Q: A phenylalanine sits in a loop of DEP domain-containing protein 1, near a helix bearing leucine and tryptophan, and a nanobody reaches this patch with its CDR3.

The target sequence is: GSSGSSGYRATKLWNEVTTSFRAGMPLRKHRQHFKKYGNCFTAGEAVDWLYDLLRNNSNFGPEVTRQQTIQLLRKFLKNHVIEDIKGRWGSENVDDNNQLFRFPA

The starting nanobody is: QVQLVESGGGLVQPGGSLRLSCAASGIDFSESDAGWYRQAPGKQRELVARSTSGGSTNYADSVKGRFTISRDNDKSTVYLQMNSLKPEDTAVYYCNIRKPLPELGLAINSWGQGTQVTVSS

How are replacements in the nanobody judged?

A: Each mutant is compared with the incumbent, the best design so far. All structures and effects come from computer predictions of the interface, not from measurement. Numbering runs sequentially along each chain, without an antibody scheme.

Q: CDR3's Leu106 nestles against the target's Leu54, Phe60, Val64 and Gln68. What does p.Leu106Gln do?

A: Predicted binding is sharply reduced, and no reliable pose emerges. A polar amide probably fits poorly in this largely hydrophobic pocket.

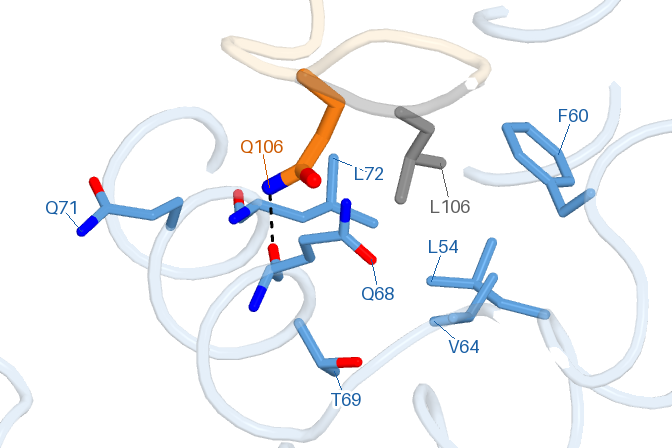
Close-up of p.Leu106Gln by target Leu54, Phe60, Val64 and Gln68, with the old side chain gray, the new one orange and target residues blue. Here and below, any dashes link polar atoms that lie close in one sampled model; only those that persist from model to model count as bonds in the text.

Q: What about p.Leu101Gly, p.Pro102Arg and p.Gly105Pro together? In CDR3, Leu101 rests on target Ala10, Pro102 grazes Lys75, and Gly105 brushes Gln68 and Lys75.

A: The set is predicted to be strongly deleterious, leaving the docking uncertain. Moving glycine and proline around may reshape the loop, but no single replacement can be blamed.

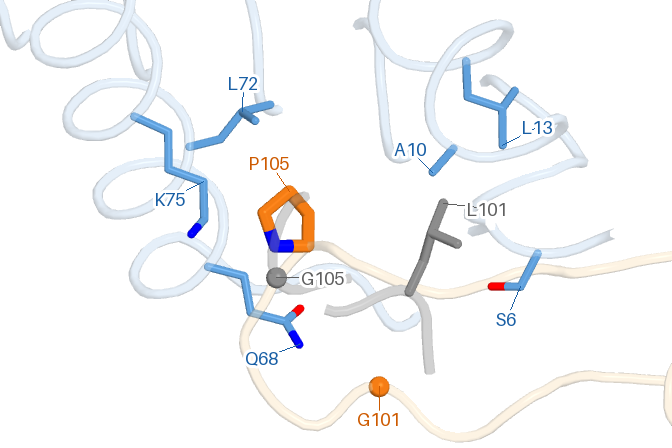
p.Leu101Gly and p.Gly105Pro overlaid on the incumbent's pose, with target Ala10, Gln68 and Lys75.

Q: Arg50 in CDR2 only skims the target's Glu63. How does p.Arg50Met fare?

A: Predicted binding is greatly reduced, with no dependable placement. So light a contact hardly explains this, though losing a positive charge near Glu63 may contribute.

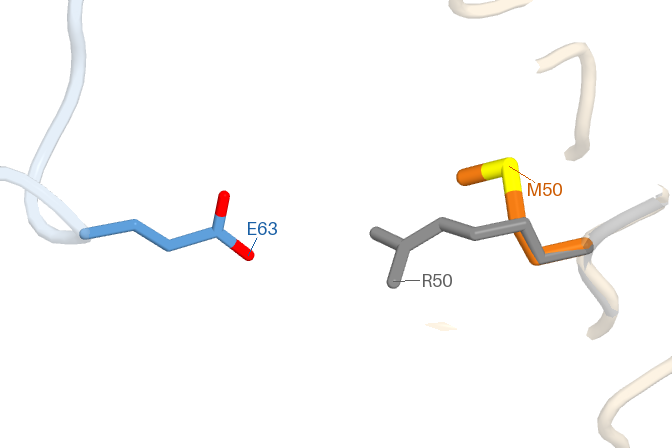
p.Arg50Met overlaid on the incumbent's pose, with target Glu63.

Q: CDR3's Glu103 lies on target Ala10, Ile108 meets Arg9, Leu13 and Phe60, and Ser110 hydrogen-bonds to Arg9. What follows from p.Glu103Ser, p.Ile108Val and p.Ser110Pro?

A: Together they are predicted to be highly deleterious, and the complex cannot be modelled with confidence. Shorter side chains could weaken packing, and proline lacks serine's hydroxyl, but these effects are not separable.

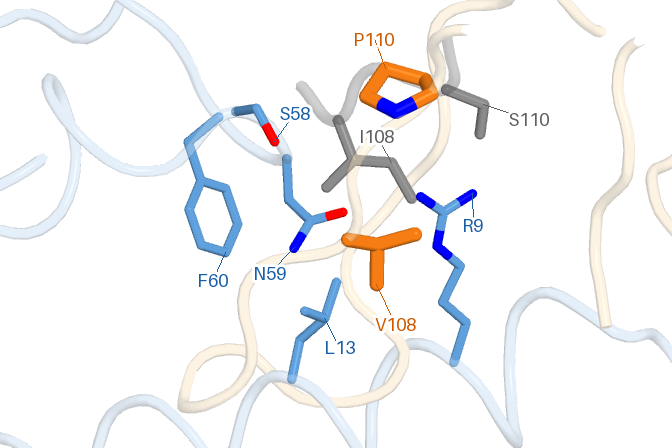
p.Ile108Val and p.Ser110Pro overlaid on the incumbent's pose, with target Arg9, Leu13 and Phe60.

Q: Leu104 of CDR3 sits among the target's Leu13, Trp14, Phe60 and Leu72. What happens with p.Leu104Trp?

A: Predicted binding is essentially unchanged, so leucine stays. Tryptophan keeps the other partners but misses Leu72, while binder Glu103 leaves Ala10 and Ile108 leaves Phe60. The patch seems to accept a larger hydrophobic group without rewarding it.

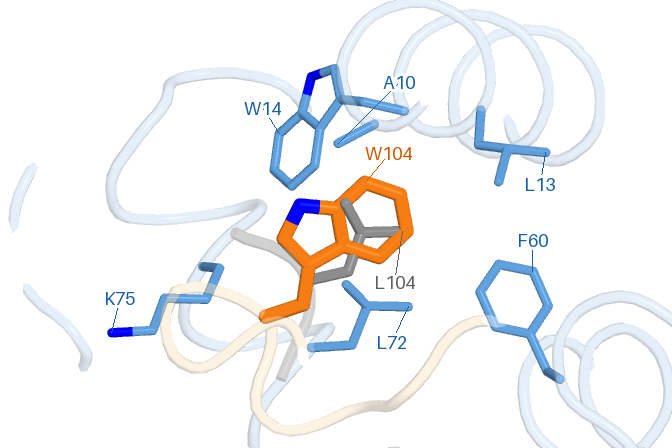
p.Leu104Trp with target Leu13, Trp14, Phe60 and Leu72.

Q: Glu31 in CDR1 has no lasting contact with the target. What is the effect of p.Glu31Lys?

A: It is predicted to be beneficial, and this mutant becomes the incumbent. Lysine finds no steady partner either, and the binder's Gly26, Leu104 and Ile108 lose contact with Ser5, Leu13 and Phe60, respectively. The contacts do not account for the gain.

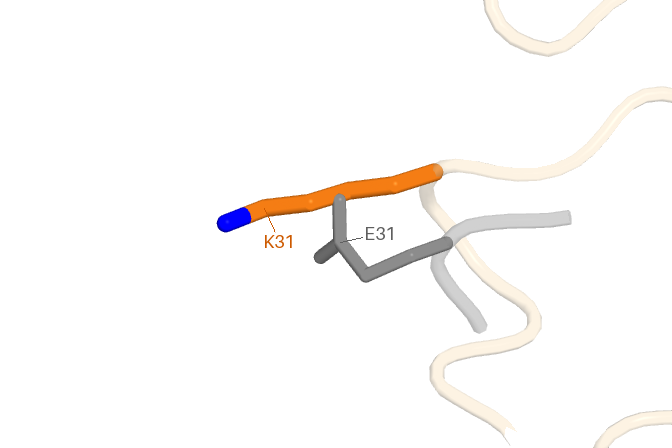
p.Glu31Lys, with no target residue close enough to be drawn.

Q: CDR3's Arg98 lies against target Glu63 and forms a salt bridge with it. How does p.Arg98Lys compare?

A: Predicted binding is reduced, and arginine is retained. Lysine keeps the bridge but not the packing, and binder Leu104 trades Phe60 for Leu13. Arginine's broad guanidinium group may hold this region in place better.

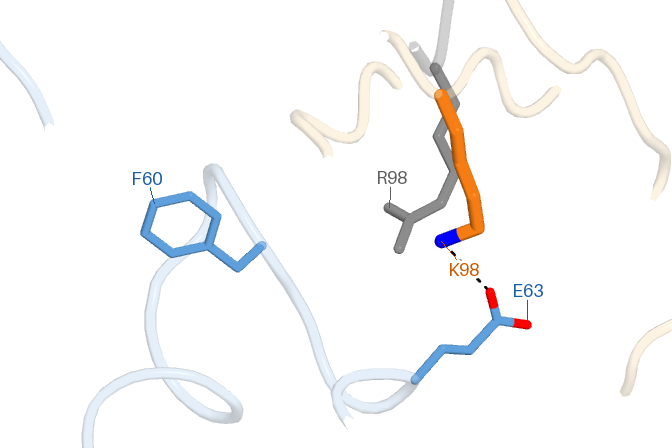
p.Arg98Lys with target Phe60 and Glu63.

Q: Consider p.Leu104Ala, p.Ala107Phe and p.Ser110Arg. Binder Leu104 now touches target Trp14, Phe60 and Leu72, Ala107 grazes Asn59 and Phe60, and Ser110 hydrogen-bonds to Arg9.

A: The combination is predicted to be severely deleterious and yields no trustworthy pose. Lost hydrophobic surface, added bulk and a positive charge near Arg9 are all plausible causes.

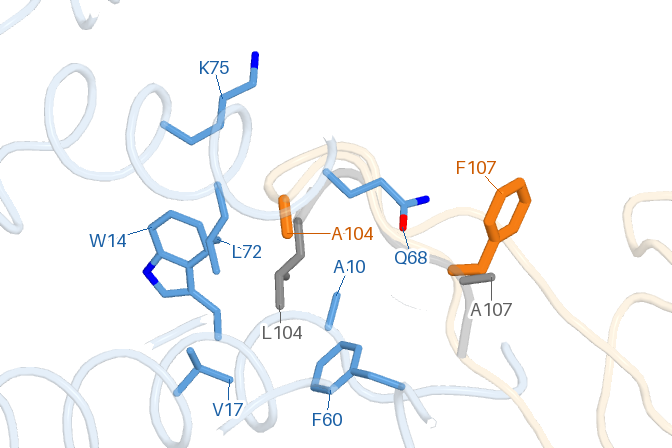
p.Leu104Ala and p.Ala107Phe with target Trp14, Phe60 and Leu72.

Q: Binder Ile108 currently leans on the target's Arg9, Leu13 and Asn59. What does p.Ile108Leu bring?

A: Predicted binding is improved, making this the incumbent. Leucine keeps Leu13 and Asn59 but lets go of Arg9, and framework Trp111 gains contact with target Pro62. Moving the branch away from the backbone may let the loop settle more comfortably.

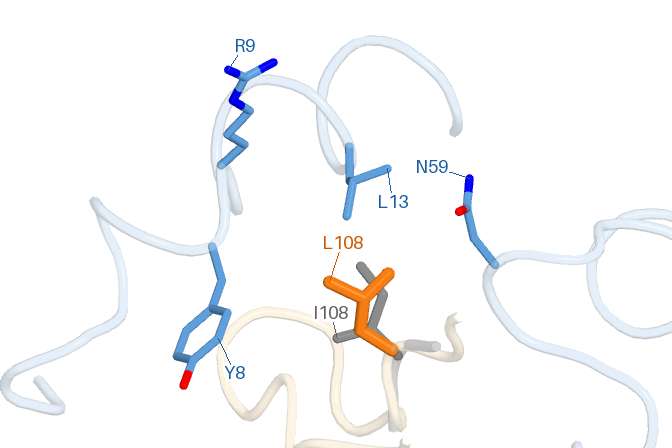
p.Ile108Leu with target Arg9, Leu13 and Asn59.

Q: In this background, binder Arg98 still forms its salt bridge with target Glu63. What does p.Arg98Lys do here?

A: Again it is predicted to be deleterious and is dropped. The bridge survives and binder Leu106 gains Val64, but Asn109 loses packing on Asn59 and hydrogen bonds to the backbone of Asn59 and Gly61. Charge alone apparently does not reproduce arginine's role.

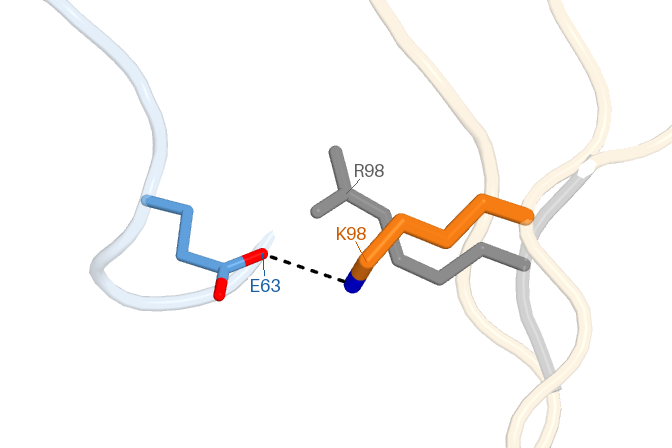
p.Arg98Lys with target Glu63.

Q: CDR3's Ala107 makes only glancing contact with target Asn59 and Phe60. What about p.Ala107Ile?

A: Predicted binding is reduced, so the incumbent stands. Isoleucine engages them no more closely, and the nanobody shifts. Its Tyr37 and Arg50 lose their hydrogen bond and salt bridge to Glu63, while Leu104 takes over from Leu101 on Ala10. The shift seems to cost polar contacts with little in return.

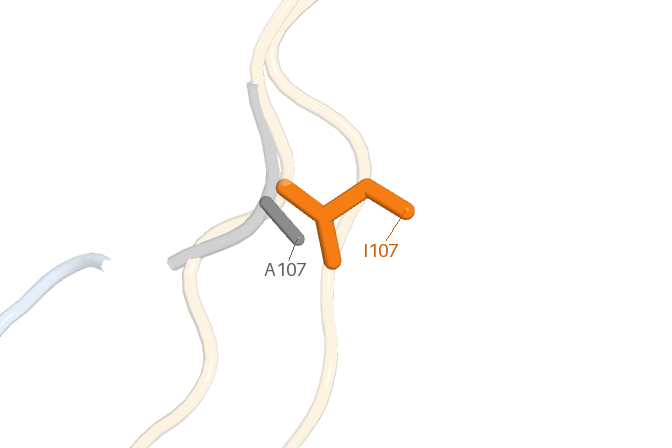
p.Ala107Ile, with no target residue near enough to be drawn.

Q: Suppose p.Lys99Leu, p.Ala107Ile and p.Leu108Glu come together in CDR3. Lys99 has no steady partner, Ala107 skims target Asn59 and Phe60, and Leu108 rests on Leu13 and Asn59.

A: This set is predicted to be beneficial, and all three enter the incumbent. Glu108 forms a salt bridge with Arg9 while still touching Leu13, Leu99 brushes Ser6, and Ile107 remains peripheral. The pose shifts, bringing binder Val2 onto Arg9, Asp28 onto Ser6 and Leu104 onto Ala10. Leu104 leaves Phe60, and Tyr37 and Arg50 again release Glu63. The new bridge may compensate, though this mutant cannot apportion the credit.

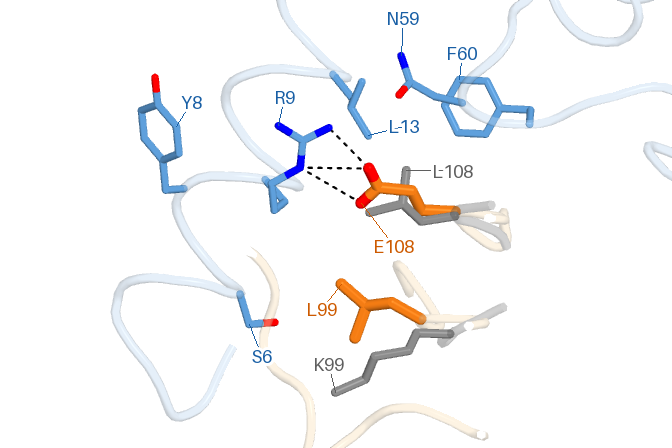
p.Leu108Glu and p.Lys99Leu with target Ser6, Arg9, Leu13 and Asn59.

Q: Asp28 in CDR1 now rests against target Ser6. How does p.Asp28Glu turn out?

A: Predicted binding is improved, and the replacement is carried forward. Glutamate lies along Ser5 and Gly7 and hydrogen-bonds to the backbone of Gly7 and Tyr8. Binder Leu101 also gains Arg9 and Phe60, and Glu108 gains Asn59. The extra methylene probably lets the carboxylate reach backbone amides at the start of the helix.

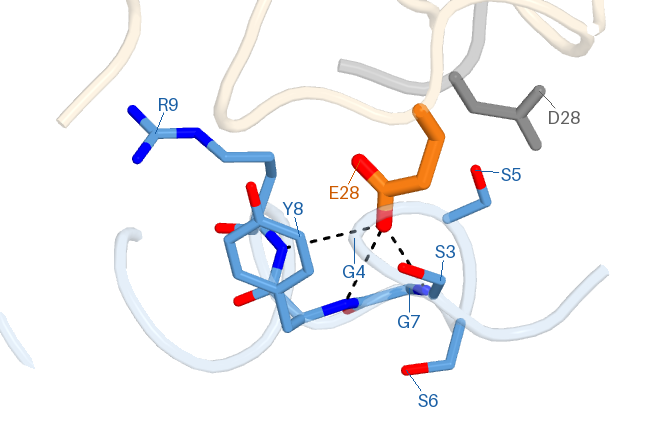
p.Asp28Glu with target Ser5, Ser6, Gly7 and Tyr8.

Q: Binder Glu108 pairs with target Arg9 and touches Leu13 and Asn59. What comes of p.Glu108Gln?

A: It is predicted to be strongly deleterious, so glutamate remains. Glutamine hydrogen-bonds to Asn59, but the salt bridge and packing disappear. Binder Val2 leaves Arg9, and Glu28 slips from Gly7 to the Ser6 backbone. Since the two side chains are similar in size, the charge likely matters in this pose, even though uncharged residues served in the earlier one.

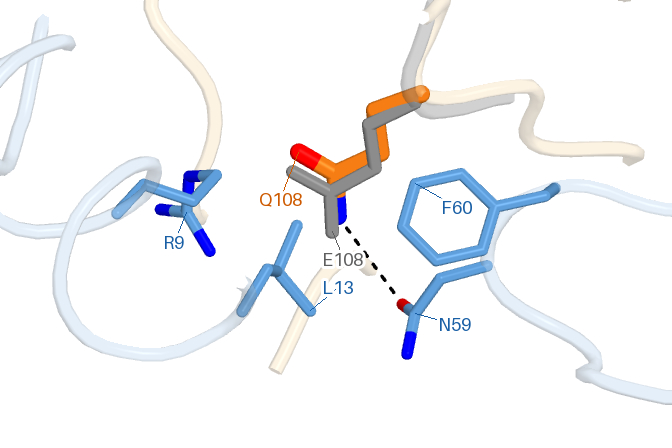
p.Glu108Gln with target Arg9, Leu13 and Asn59.

Q: CDR3's Glu103 sits on target Ala10. What does p.Glu103Met do?

A: The replacement is predicted to be neutral and is not adopted. Methionine keeps Ala10 and adds Trp14, while binder Glu28 loses its hydrogen bond to Gly7. These changes may offset each other, and the charge here seems dispensable.

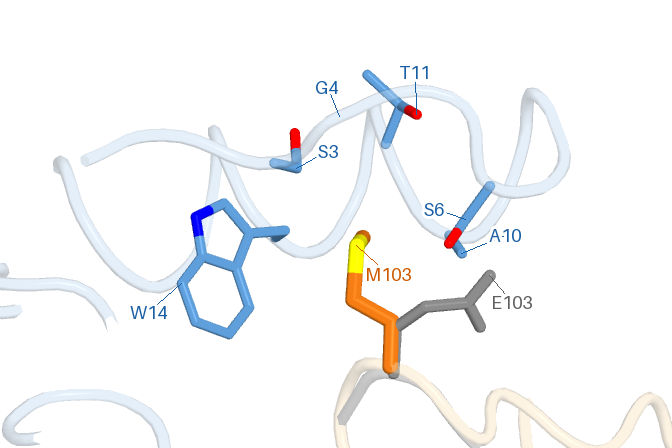
p.Glu103Met with target Ala10 and Trp14.

Q: Binder Leu101 spans the target's Arg9, Ala10 and Phe60. How about p.Leu101Val?

A: Predicted binding is much reduced, and leucine stays. Valine touches Ala10 and Leu13 but misses Arg9 and Phe60. Binder Leu99 loses its contact with Arg9, and Glu28 swaps Gly7 for Ser6. Leucine's length is probably needed to link the target's helix and loop.

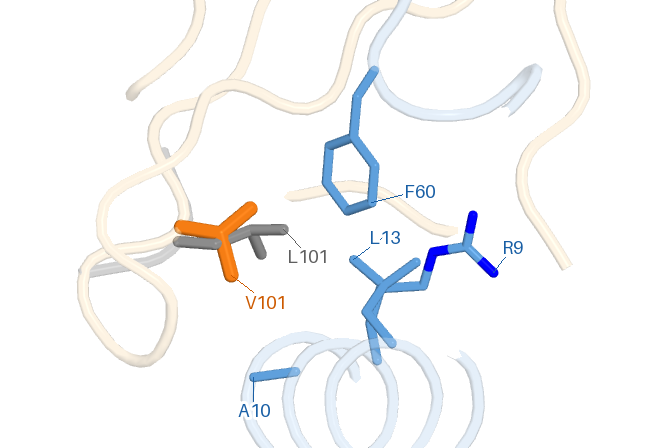
p.Leu101Val with target Arg9, Ala10, Leu13 and Phe60.

Q: Ile107 of CDR3 just brushes target Asn59 and Phe60. What follows from p.Ile107His?

A: It is predicted to be highly deleterious, leaving the incumbent in place. Histidine grazes the same residues and Gln68. Binder Tyr37 and Arg50 regain Glu63, but Glu28 moves from Gly7 to Ser6 and Leu99 leaves Arg9. Position 107 may act indirectly on how the nanobody sits, and recovering Glu63 apparently cannot make up for the losses.

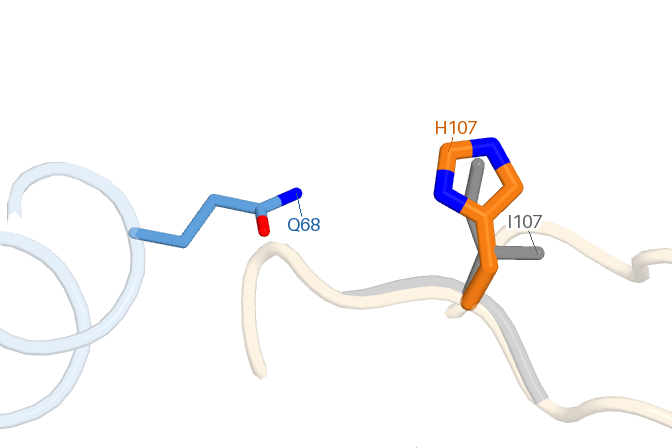
p.Ile107His with target Gln68.

Q: Which design is best overall?

A: The one carrying p.Asp28Glu, p.Glu31Lys, p.Lys99Leu, p.Ala107Ile and p.Ile108Glu. Its predicted binding is greatly improved over the start, and its interface is modelled with confidence.

Its sequence is: QVQLVESGGGLVQPGGSLRLSCAASGIEFSKSDAGWYRQAPGKQRELVARSTSGGSTNYADSVKGRFTISRDNDKSTVYLQMNSLKPEDTAVYYCNIRLPLPELGLIENSWGQGTQVTVSS

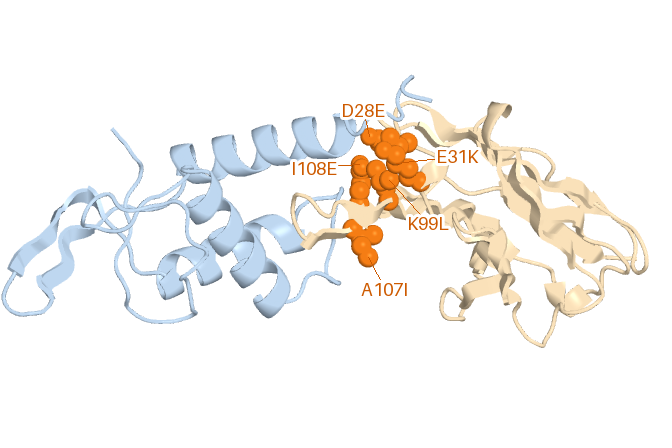
The final complex, with the target pale blue, the binder pale orange and side chains that differ from the start as orange spheres.

Q: What does this target want from a binder?

A: The predictions favor a hydrophobic CDR3 center flanked by well-placed charges. Leu106 fills the pocket at target Leu54, Phe60 and Val64, and Leu101 reaches across Arg9, Ala10 and Phe60. Position 104 covers Leu13 and Trp14 about equally well as leucine or tryptophan, and 103 accepts glutamate or methionine.

Around that center, they favor Glu108 facing target Arg9, Arg98 facing Glu63, and Glu28 reaching the backbone of Gly7 and Tyr8, with binder Asn109 pairing backbone to backbone with Asn59. Lys31 and Arg50 are also preferred, for less evident reasons, while Leu99 and Ile107 help only as part of a set in the mutants tried.

They disfavor a polar amide at 106, a shorter side chain at 101, lysine at 98, methionine at 50, histidine at 107, and neutralizing Glu108 once it is paired with Arg9.